Engineering a nanobody against a SnoaL-like domain-containing protein

The surface covered by the binder is a stretch of β-strands and neighboring loops on the target, a SnoaL-like domain-containing protein. The strands carry many aromatic and aliphatic side chains, while the loops are richer in small polar ones.

The target sequence is MTSSASIPSLDGRRFTMVSSTTSVVDADAPSEFVYREKDGAIWGDYSGDTVTFGRFVGTRTGDTIWVSFVHVLAADGTVVTGNGESELELTDDGRIRLVEHYEMHDLPQLSVCEEPAAA

The starting nanobody sequence is EVQLVESGGGLVQPGRSLTLSCAASGFTVSKSAMGWYRQAPGKQRELVALINGDTTQYADSVKGRFTISRDNAKNSIYLQMNSLRPEDTALYYCAKFLAVPWYYDDDQQAYWGQGTQVTVSS

Modelled complex:
């Protein structure tokens, strides 16, 4: 039995951030997030923009993902940690989206990552 | 190398105006989400204003008085502060937000300037 959600495994899939209230999407040098998934565990790595190298680990329950991340900042080598909860969606053309709502000082924020579009 | 240099702070009387500047290097301001934070002595740092593309957001305490703006040719952002009050006294920091889709603690933002002091006093 595949997962109870219609959205497939993230294993081996790559994502870029396509919109964010706290990050500008740079089409020429997007941050890239590489996901693995096995038995409800989620992990992966990322780099780009402000990040020399980052990793995340978490769990998937249905179409919800919880992660903790850690990365090294390009500016000075400082290690930053944080966490997130993403909801999975499918785009009209069948690519996977990750949607996260959060607040920063009571200001609402939204980030969306998607698998890259063909061409 | 990312650098942020704030300037324009000073001592002013209540009701007056100041413009803070933040000159950025090592990245393109128009391709980044940027913000102004402030920290008064003994208090937590707070986000005052955010600009990302054409979108701006402000803390309730400064709405209508402060305006964040960007000059792409100078790779800089600004904070126009009008109708200043004593409670606006703080060290003001320019910041570049991290390019991650998740929440992170403000104290872990990598790209802070050194800050510029604004003191509002009679």
């Amino acid at each position: 039995m595949t997962s109870s959600a219609s959205i497939p495994s993230l294993d081996g899939r790559r994502f870029t951030m396509v919109s964010s209230t706290t990050s500008v999407v740079d089409a020429d040098a997007p941050s890239e997030f590489v996901y693995r998934e096995k038995d409800g565990a989620i992990w992966g790595d990322y780099s780009g923009d402000t990040v020399t190298f980052g990793r995340f680990v978490g769990t998937r329950t249905g179409d919800t993902i919880w992660v903790s991340f850690v990365h090294v900042l390009a500016a000075d080598g400082t290690v930053v940690t944080g966490n997130g909860e993403s909801e999975l969606e499918l785009t009209d053309d069948g690519r996977i989206r990750l949607v996260e709502h959060y607040e920063m000082h009571d200001l609402p924020q939204l980030s969306v990552c998607e698998e890259p579009a063909a061409a | 190398e990312v650098q942020l240099v704030e300037s324009g702070g000073g001592l002013v009387q209540p009701g007056r105006s100041l413009t803070l500047s933040c000159a950025a290097s090592g990245f393109t301001v128009s391709k980044s989400a940027m913000g102004w934070y402030r920290q008064a002595p003994g208090k937590q740092r707070e986000l005052v204003a955010l600009i990302n593309g054409d979108t701006t957001q402000y803390a309730d305490s400064v709405k209508g008085r402060f305006t964040i703006s960007r000059d792409n040719a100078k790779n800089s952002i600004y904070l126009q502060m009008n109708s200043l009050r004593p409670e606006d006294t703080a060290l003001y920091y320019c910041a570049k937000f991290l390019a991650v889709p998740w929440y992170y603690d403000d104290d872990q933002q990598a790209y802070w300037g050194q800050g510029t002091q604004v003191t509002v006093s009679s």

None of these binders has been made or tested, and all structures and effects on binding are predictions. Each design is built from, and compared with, the best one so far, called the reference. The first reference is the starting nanobody, which cannot be placed reliably on the target. Target residues are labelled as such, and all others belong to the binder, numbered sequentially along its chain rather than by an antibody scheme.

1. The W102I substitution in CDR3, the third binding loop, is predicted to reduce affinity for the target. Neither version has a dependable position in the complex, so contacts cannot explain why the smaller, branched isoleucine fares worse. The reference keeps W102.

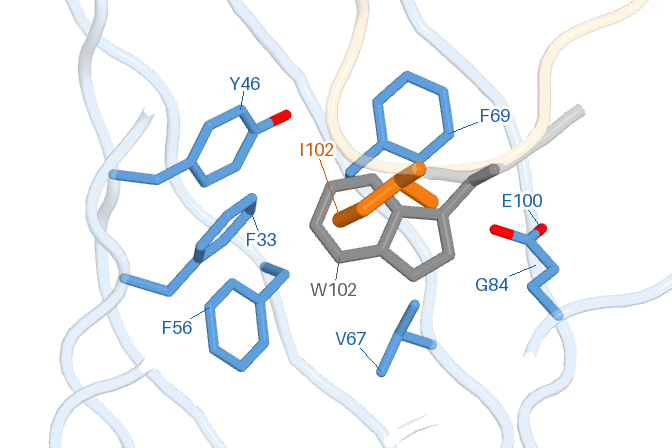
W102I is shown with the old side chain in gray, the new one in orange, and target residues including F33, F56, F69 and E100 in blue. The close-ups each come from a single predicted structure, whose polar contacts are dashed; the text counts only contacts that most of the models share.

2. If the binder undergoes A99P/V100F in CDR3, its complex with the target is expected to form far more readily. A definite binding mode emerges, with P99 against target T50 and F100 among target F33, Y46, V51, F69 and H71. Phenylalanine plausibly fills this aromatic pocket better than valine, while proline may stiffen the loop, but their contributions are not separated here. This design becomes the reference.

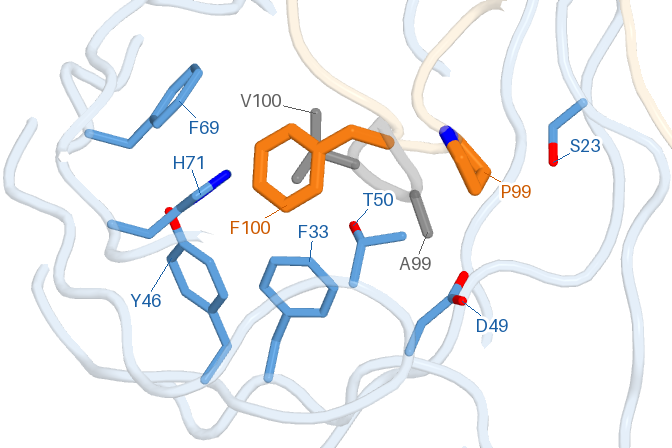
A99P/V100F is shown with target F33, Y46, T50, F69 and H71.

3. What Y103R in CDR3 does is boost predicted binding. Arginine keeps the tyrosine's backbone-to-backbone hydrogen bond with target N83 but gives up its contact with target Y102. Framework L47 also leaves target H105, and F100 leaves target V51. These losses do not account for the improvement. R103 is carried forward in the new reference.

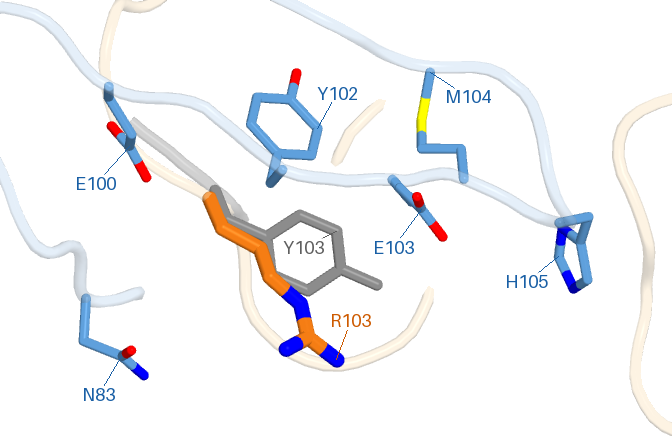
Y103R is shown with target N83, E100, Y102 and E103.

4. Against the reference, N52D/Q108S is predicted to make a far poorer binder. N52 in CDR2 forms hydrogen bonds with the backbone of target S20, T21 and S23, whereas D52 only rests against target T22. In CDR3, S108 still meets target V80 but lacks the glutamine's bond to the backbone of target T81. Aspartate cannot donate hydrogen bonds as an amide does, and serine has a shorter reach, so either change could be responsible. Neither is kept.

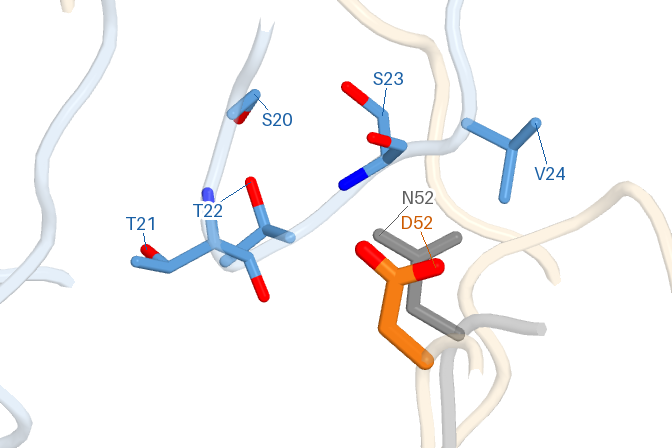
N52D is shown beside target residues S20 through V24.

5. The computed outcome of K31R in CDR1 is no real change in binding. Lysine only grazes target V24, while arginine forms a salt bridge with target D28, and F100 regains target V51. The ion pair may bring little because water competes well for surface charges. The reference retains K31.

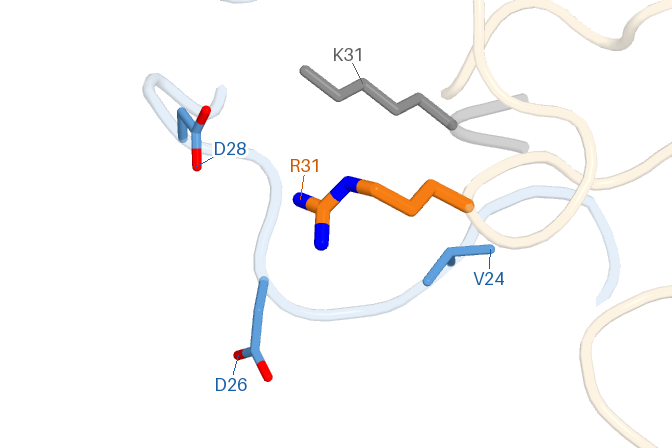
K31R is shown with target V24, D26 and D28.

6. The Q109L substitution in CDR3 lowers modelled affinity. Glutamine has no lasting partner, whereas leucine settles against target V80, a contact that Q108 loses. In the framework, Y37 and L47 gain contacts with target H105, but R45 loses its backbone hydrogen bond to that residue and L47 leaves target M104. The new hydrophobic contact seems to come at the expense of existing ones, and the change is dropped.

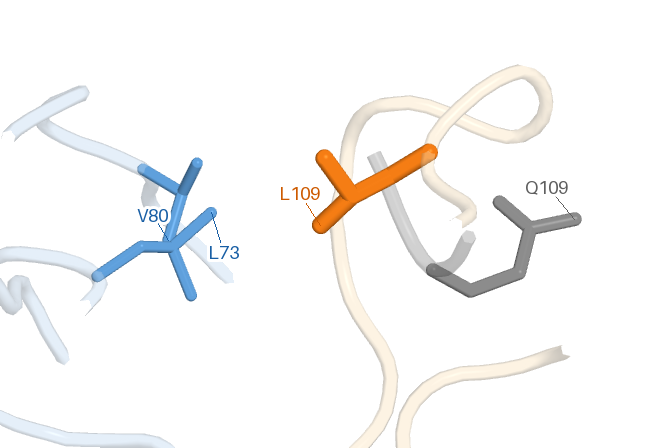
Q109L is shown with target L73 and V80.

7. With Q57L/L98N/P99L/D105Q, spanning CDR2 and CDR3, the complex is expected to form less readily. Position 57 remains at the fringe of the interface. L98 lies against target T50 and L73, but the polar N98 merely brushes the latter. L99 abandons the proline's seat on target S23 and T50. Q105 preserves the backbone pairing with target T81 but loses the aspartate's other hydrogen bonds to target T81 and N83. Any of these losses may contribute, and the reference stands.

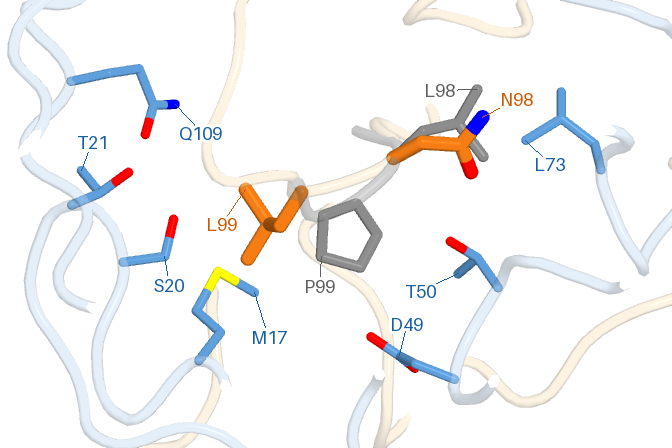
L98N/P99L is shown with target M17, S20, T50, L73 and Q109.

8. In essence, F97I in CDR3 leaves predicted binding as it was. Phenylalanine touches target T22 and M104, and isoleucine keeps only the former. This suggests that the ring's extra reach is dispensable. The reference retains F97.

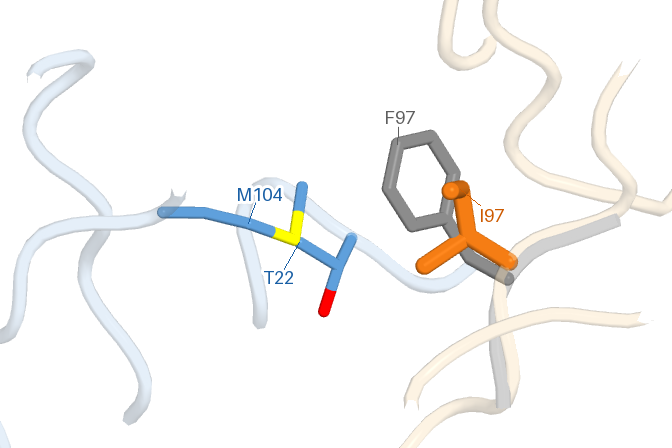
F97I is shown with target T22 and M104.

9. Relative to the reference, P99S is predicted to yield a poorer binder. Serine replaces the proline's close fit against target S23 and T50 with hydrogen bonds to target S23 and D49. Elsewhere, the bonds from R45 to target H105 and from Q108 to target T81 disappear. The new polar contacts apparently cannot make up for the shape and rigidity of the ring, so P99 stays.

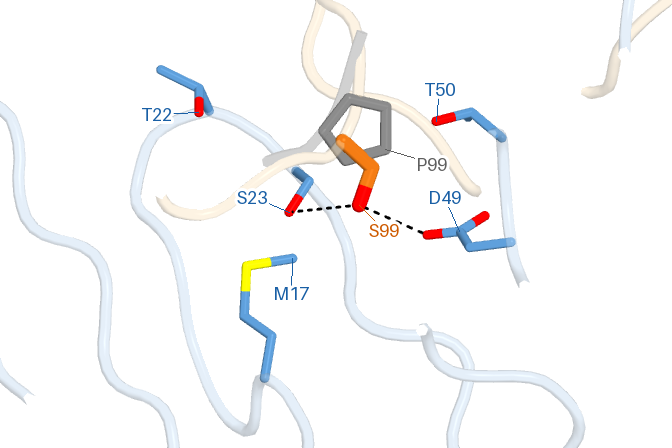
P99S is shown with target S23, D49 and T50.

10. The predicted outcome of G53S/F100S/R103Y/Q108D is a large loss of binding. S53 in CDR2 adds only a glancing contact with target V24. S100 loses the phenylalanine's fit among target F33, Y46, F69 and H71. Y103 lies against target Y102 and M104, with its backbone bonded to target E100 instead of target N83, and D108 loses the bond to the backbone of target T81. The vacated aromatic pocket is a plausible cause, though it is not isolated. The design is set aside.

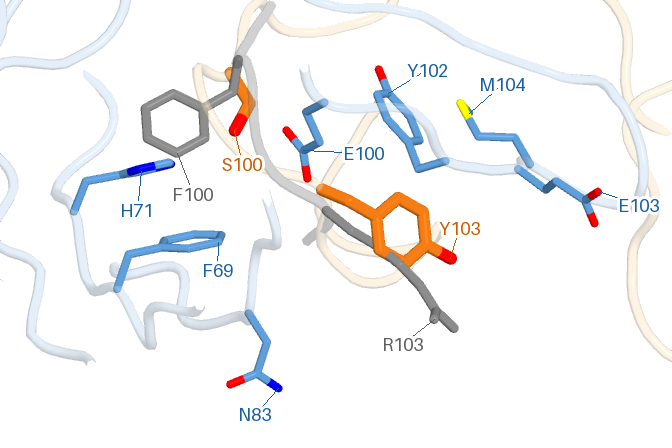
F100S/R103Y is shown with target F69, H71, N83, E100 and Y102.

11. The P99L/Q108H changes sharply reduce computed affinity. L99 meets target V25 in place of target S23 and T50, while H108 stays on target V80 without bonding to the backbone of target T81. A33 also loses target T22, and N52 its bond to target S20. Despite some new contacts elsewhere, the binder appears less well seated on this target loop. Neither change is adopted.

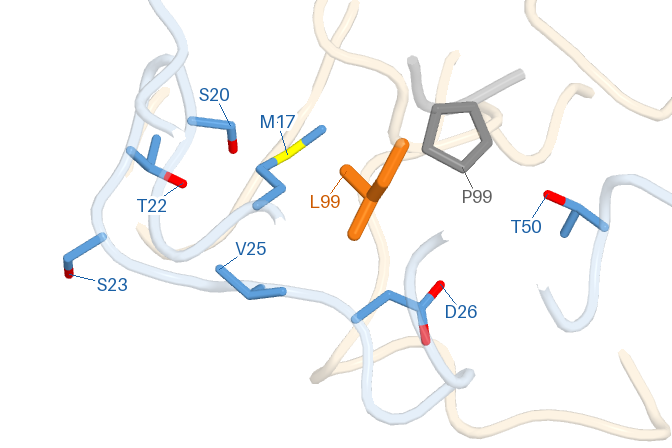
P99L is shown with target S20, T22, S23, V25 and T50.

12. If the binder undergoes K31R/G53S/F97I/L98I, the complex is predicted to form more readily. R31, like the lysine, only skims target V24, as does S53 where glycine had no stable contact. I97 keeps target T22 but not target M104, and I98 retains the leucine's partners, target T50 and L73. Such similar contacts do not explain the gain. Since K31R and F97I are each about neutral alone, it may come from G53S, L98I or the combination. All four enter the reference.

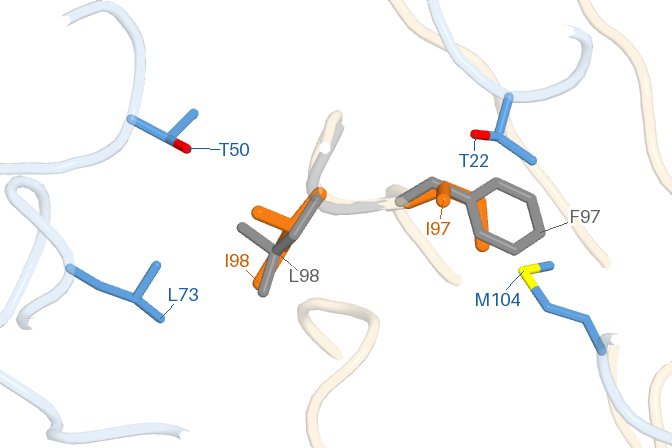
F97I/L98I is shown with target T22, T50, L73 and M104.

13. What Q109L does in this new background is reduce predicted binding. Glutamine lightly touches target H105, whereas leucine turns to target L73. Meanwhile I98 loses that same residue, P99 loses target T50 and L47 loses target M104. As in design 6, leucine seems to take over a patch that another binder residue already covers. Q109 remains.

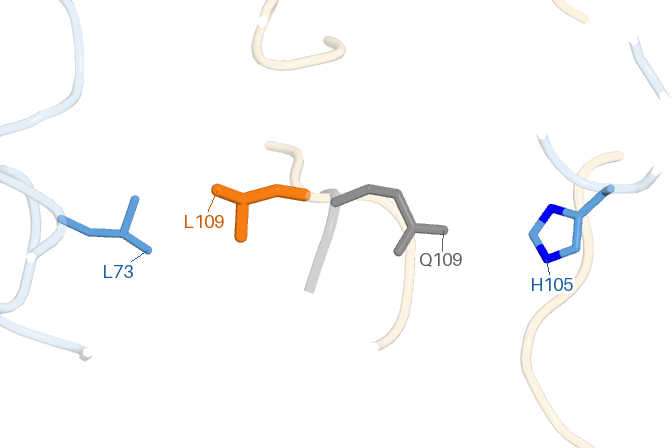
Q109L is shown with target L73 and H105.

14. Against the reference, P99W/W102A is predicted to leave a much poorer binder, with no reliable placement on the target. In the reference, W102 nestles among target F33, F56, V67, F69, N83 and G84 and forms a hydrogen bond with target E100. Alanine could neither fill that space nor make that bond, and a bulky W99 may not fit the proline's site by target S23 and T50. The effects cannot be separated, and both changes are discarded.

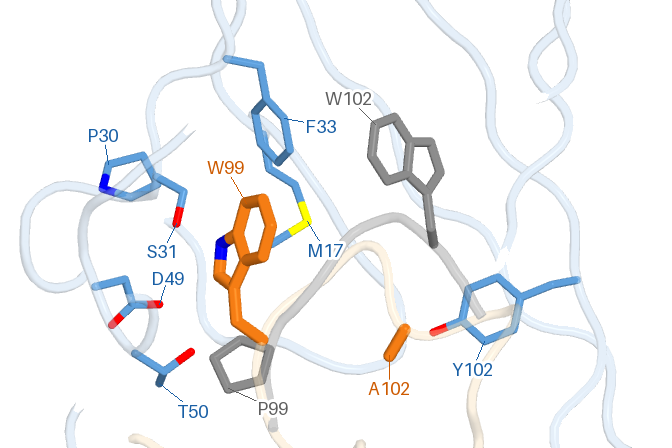
P99W/W102A is overlaid on the reference's position, with target M17, F33, D49, T50 and Y102.

15. The modelled outcome of R31N/R103N is a large loss of binding. Local contacts hardly differ: N31 grazes target V24, and N103 keeps both the backbone pairing with target N83 and the contact that R103 now makes with target Y102. Farther away, R45, L47 and P99 lose target H105, M104 and T50, respectively. Removing positive charges near an acidic target may matter, but the contacts do not establish this. Both arginines stay.

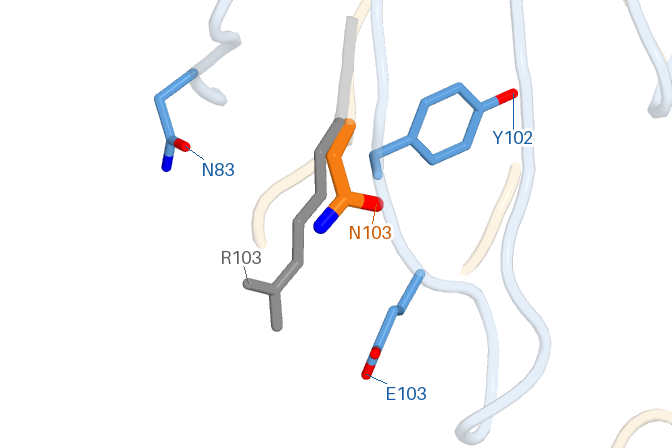
R103N is shown with target N83, Y102 and E103.

16. The I98M substitution is predicted to reduce affinity. Isoleucine spans target T50 and L73, whereas methionine reaches only the latter. Because leucine also spans the pair, a branched hydrophobic side chain probably suits this gap better than a flexible, unbranched one. I98 is retained.

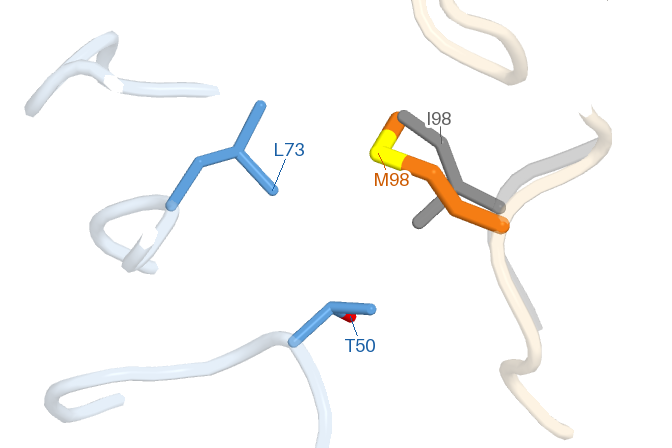
I98M is shown with target T50 and L73.

17. With F100L, the complex is expected to form far less readily. Leucine still touches target F33, Y46, F69 and H71 but misses target V51. The hydrogen bonds from W102 to target E100 and from Y104 to target H71 also vanish. Hydrophobicity alone thus seems insufficient, and the flat ring may both fill the pocket and position its neighbors. F100 stays.

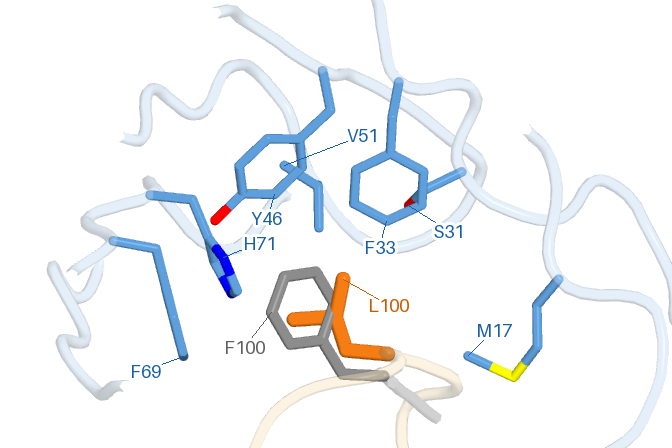
F100L is shown with target F33, Y46, V51, F69 and H71.

18. What N52Y/Q57S/W102G/D105R does is greatly reduce predicted binding, leaving no trustworthy model of the complex. The changes remove the N52 amide that bonds to the target backbone, the Q57 side chain that bonds to target Q109, and the enclosed W102 ring. They also reverse the charge beside target T81. No single change can be blamed, and the reference stands.

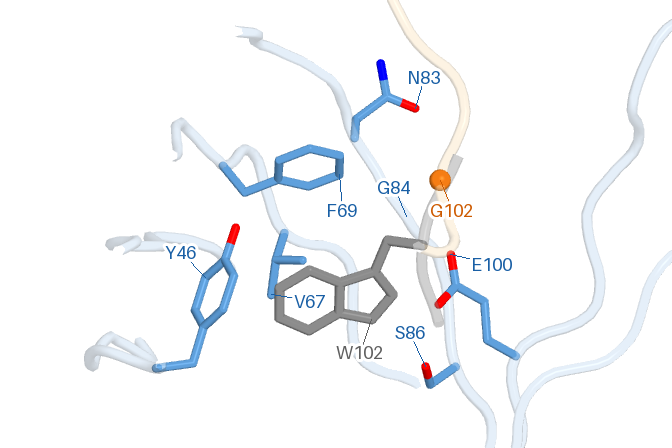
W102G is shown with target V67, F69, N83, G84 and E100.

The best design overall is design 12, which carries K31R/G53S/F97I/L98I/A99P/V100F/Y103R. It is predicted to bind far better than the starting nanobody, although confidence in its modelled interface is only moderate.

Its sequence is EVQLVESGGGLVQPGRSLTLSCAASGFTVSRSAMGWYRQAPGKQRELVALINSDTTQYADSVKGRFTISRDNAKNSIYLQMNSLRPEDTALYYCAKIIPFPWRYDDDQQAYWGQGTQVTVSS

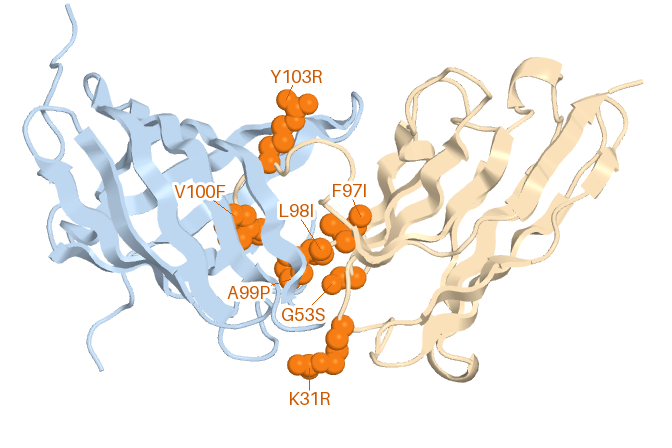
The whole final complex is shown with the target in pale blue, the binder in pale orange and the side chains that differ from the start as orange spheres.

For this target, the predictions favor a CDR3 that sets aromatic rings against the hydrophobic face of the strands. F100 occupies the pocket around target F33, Y46 and F69, W102 lies alongside and bonds to target E100, and Y104 bonds to target H71. Just before these rings, the preferred residues are a branched hydrophobic one at 98 and proline at 99, while 97 accepts phenylalanine or isoleucine.

Around this core, the predictions favor arginine at 103, backbone pairing of positions 103 and 105 with target N83 and T81, and the amides N52 and Q108 bonded to the target backbone, although those amides are only ever replaced alongside other changes. They argue against shrinking the rings at 100 and 102, replacing P99, removing the arginines at 31 and 103 together, or placing methionine at 98 or leucine at 109, where an added contact appears to displace established ones.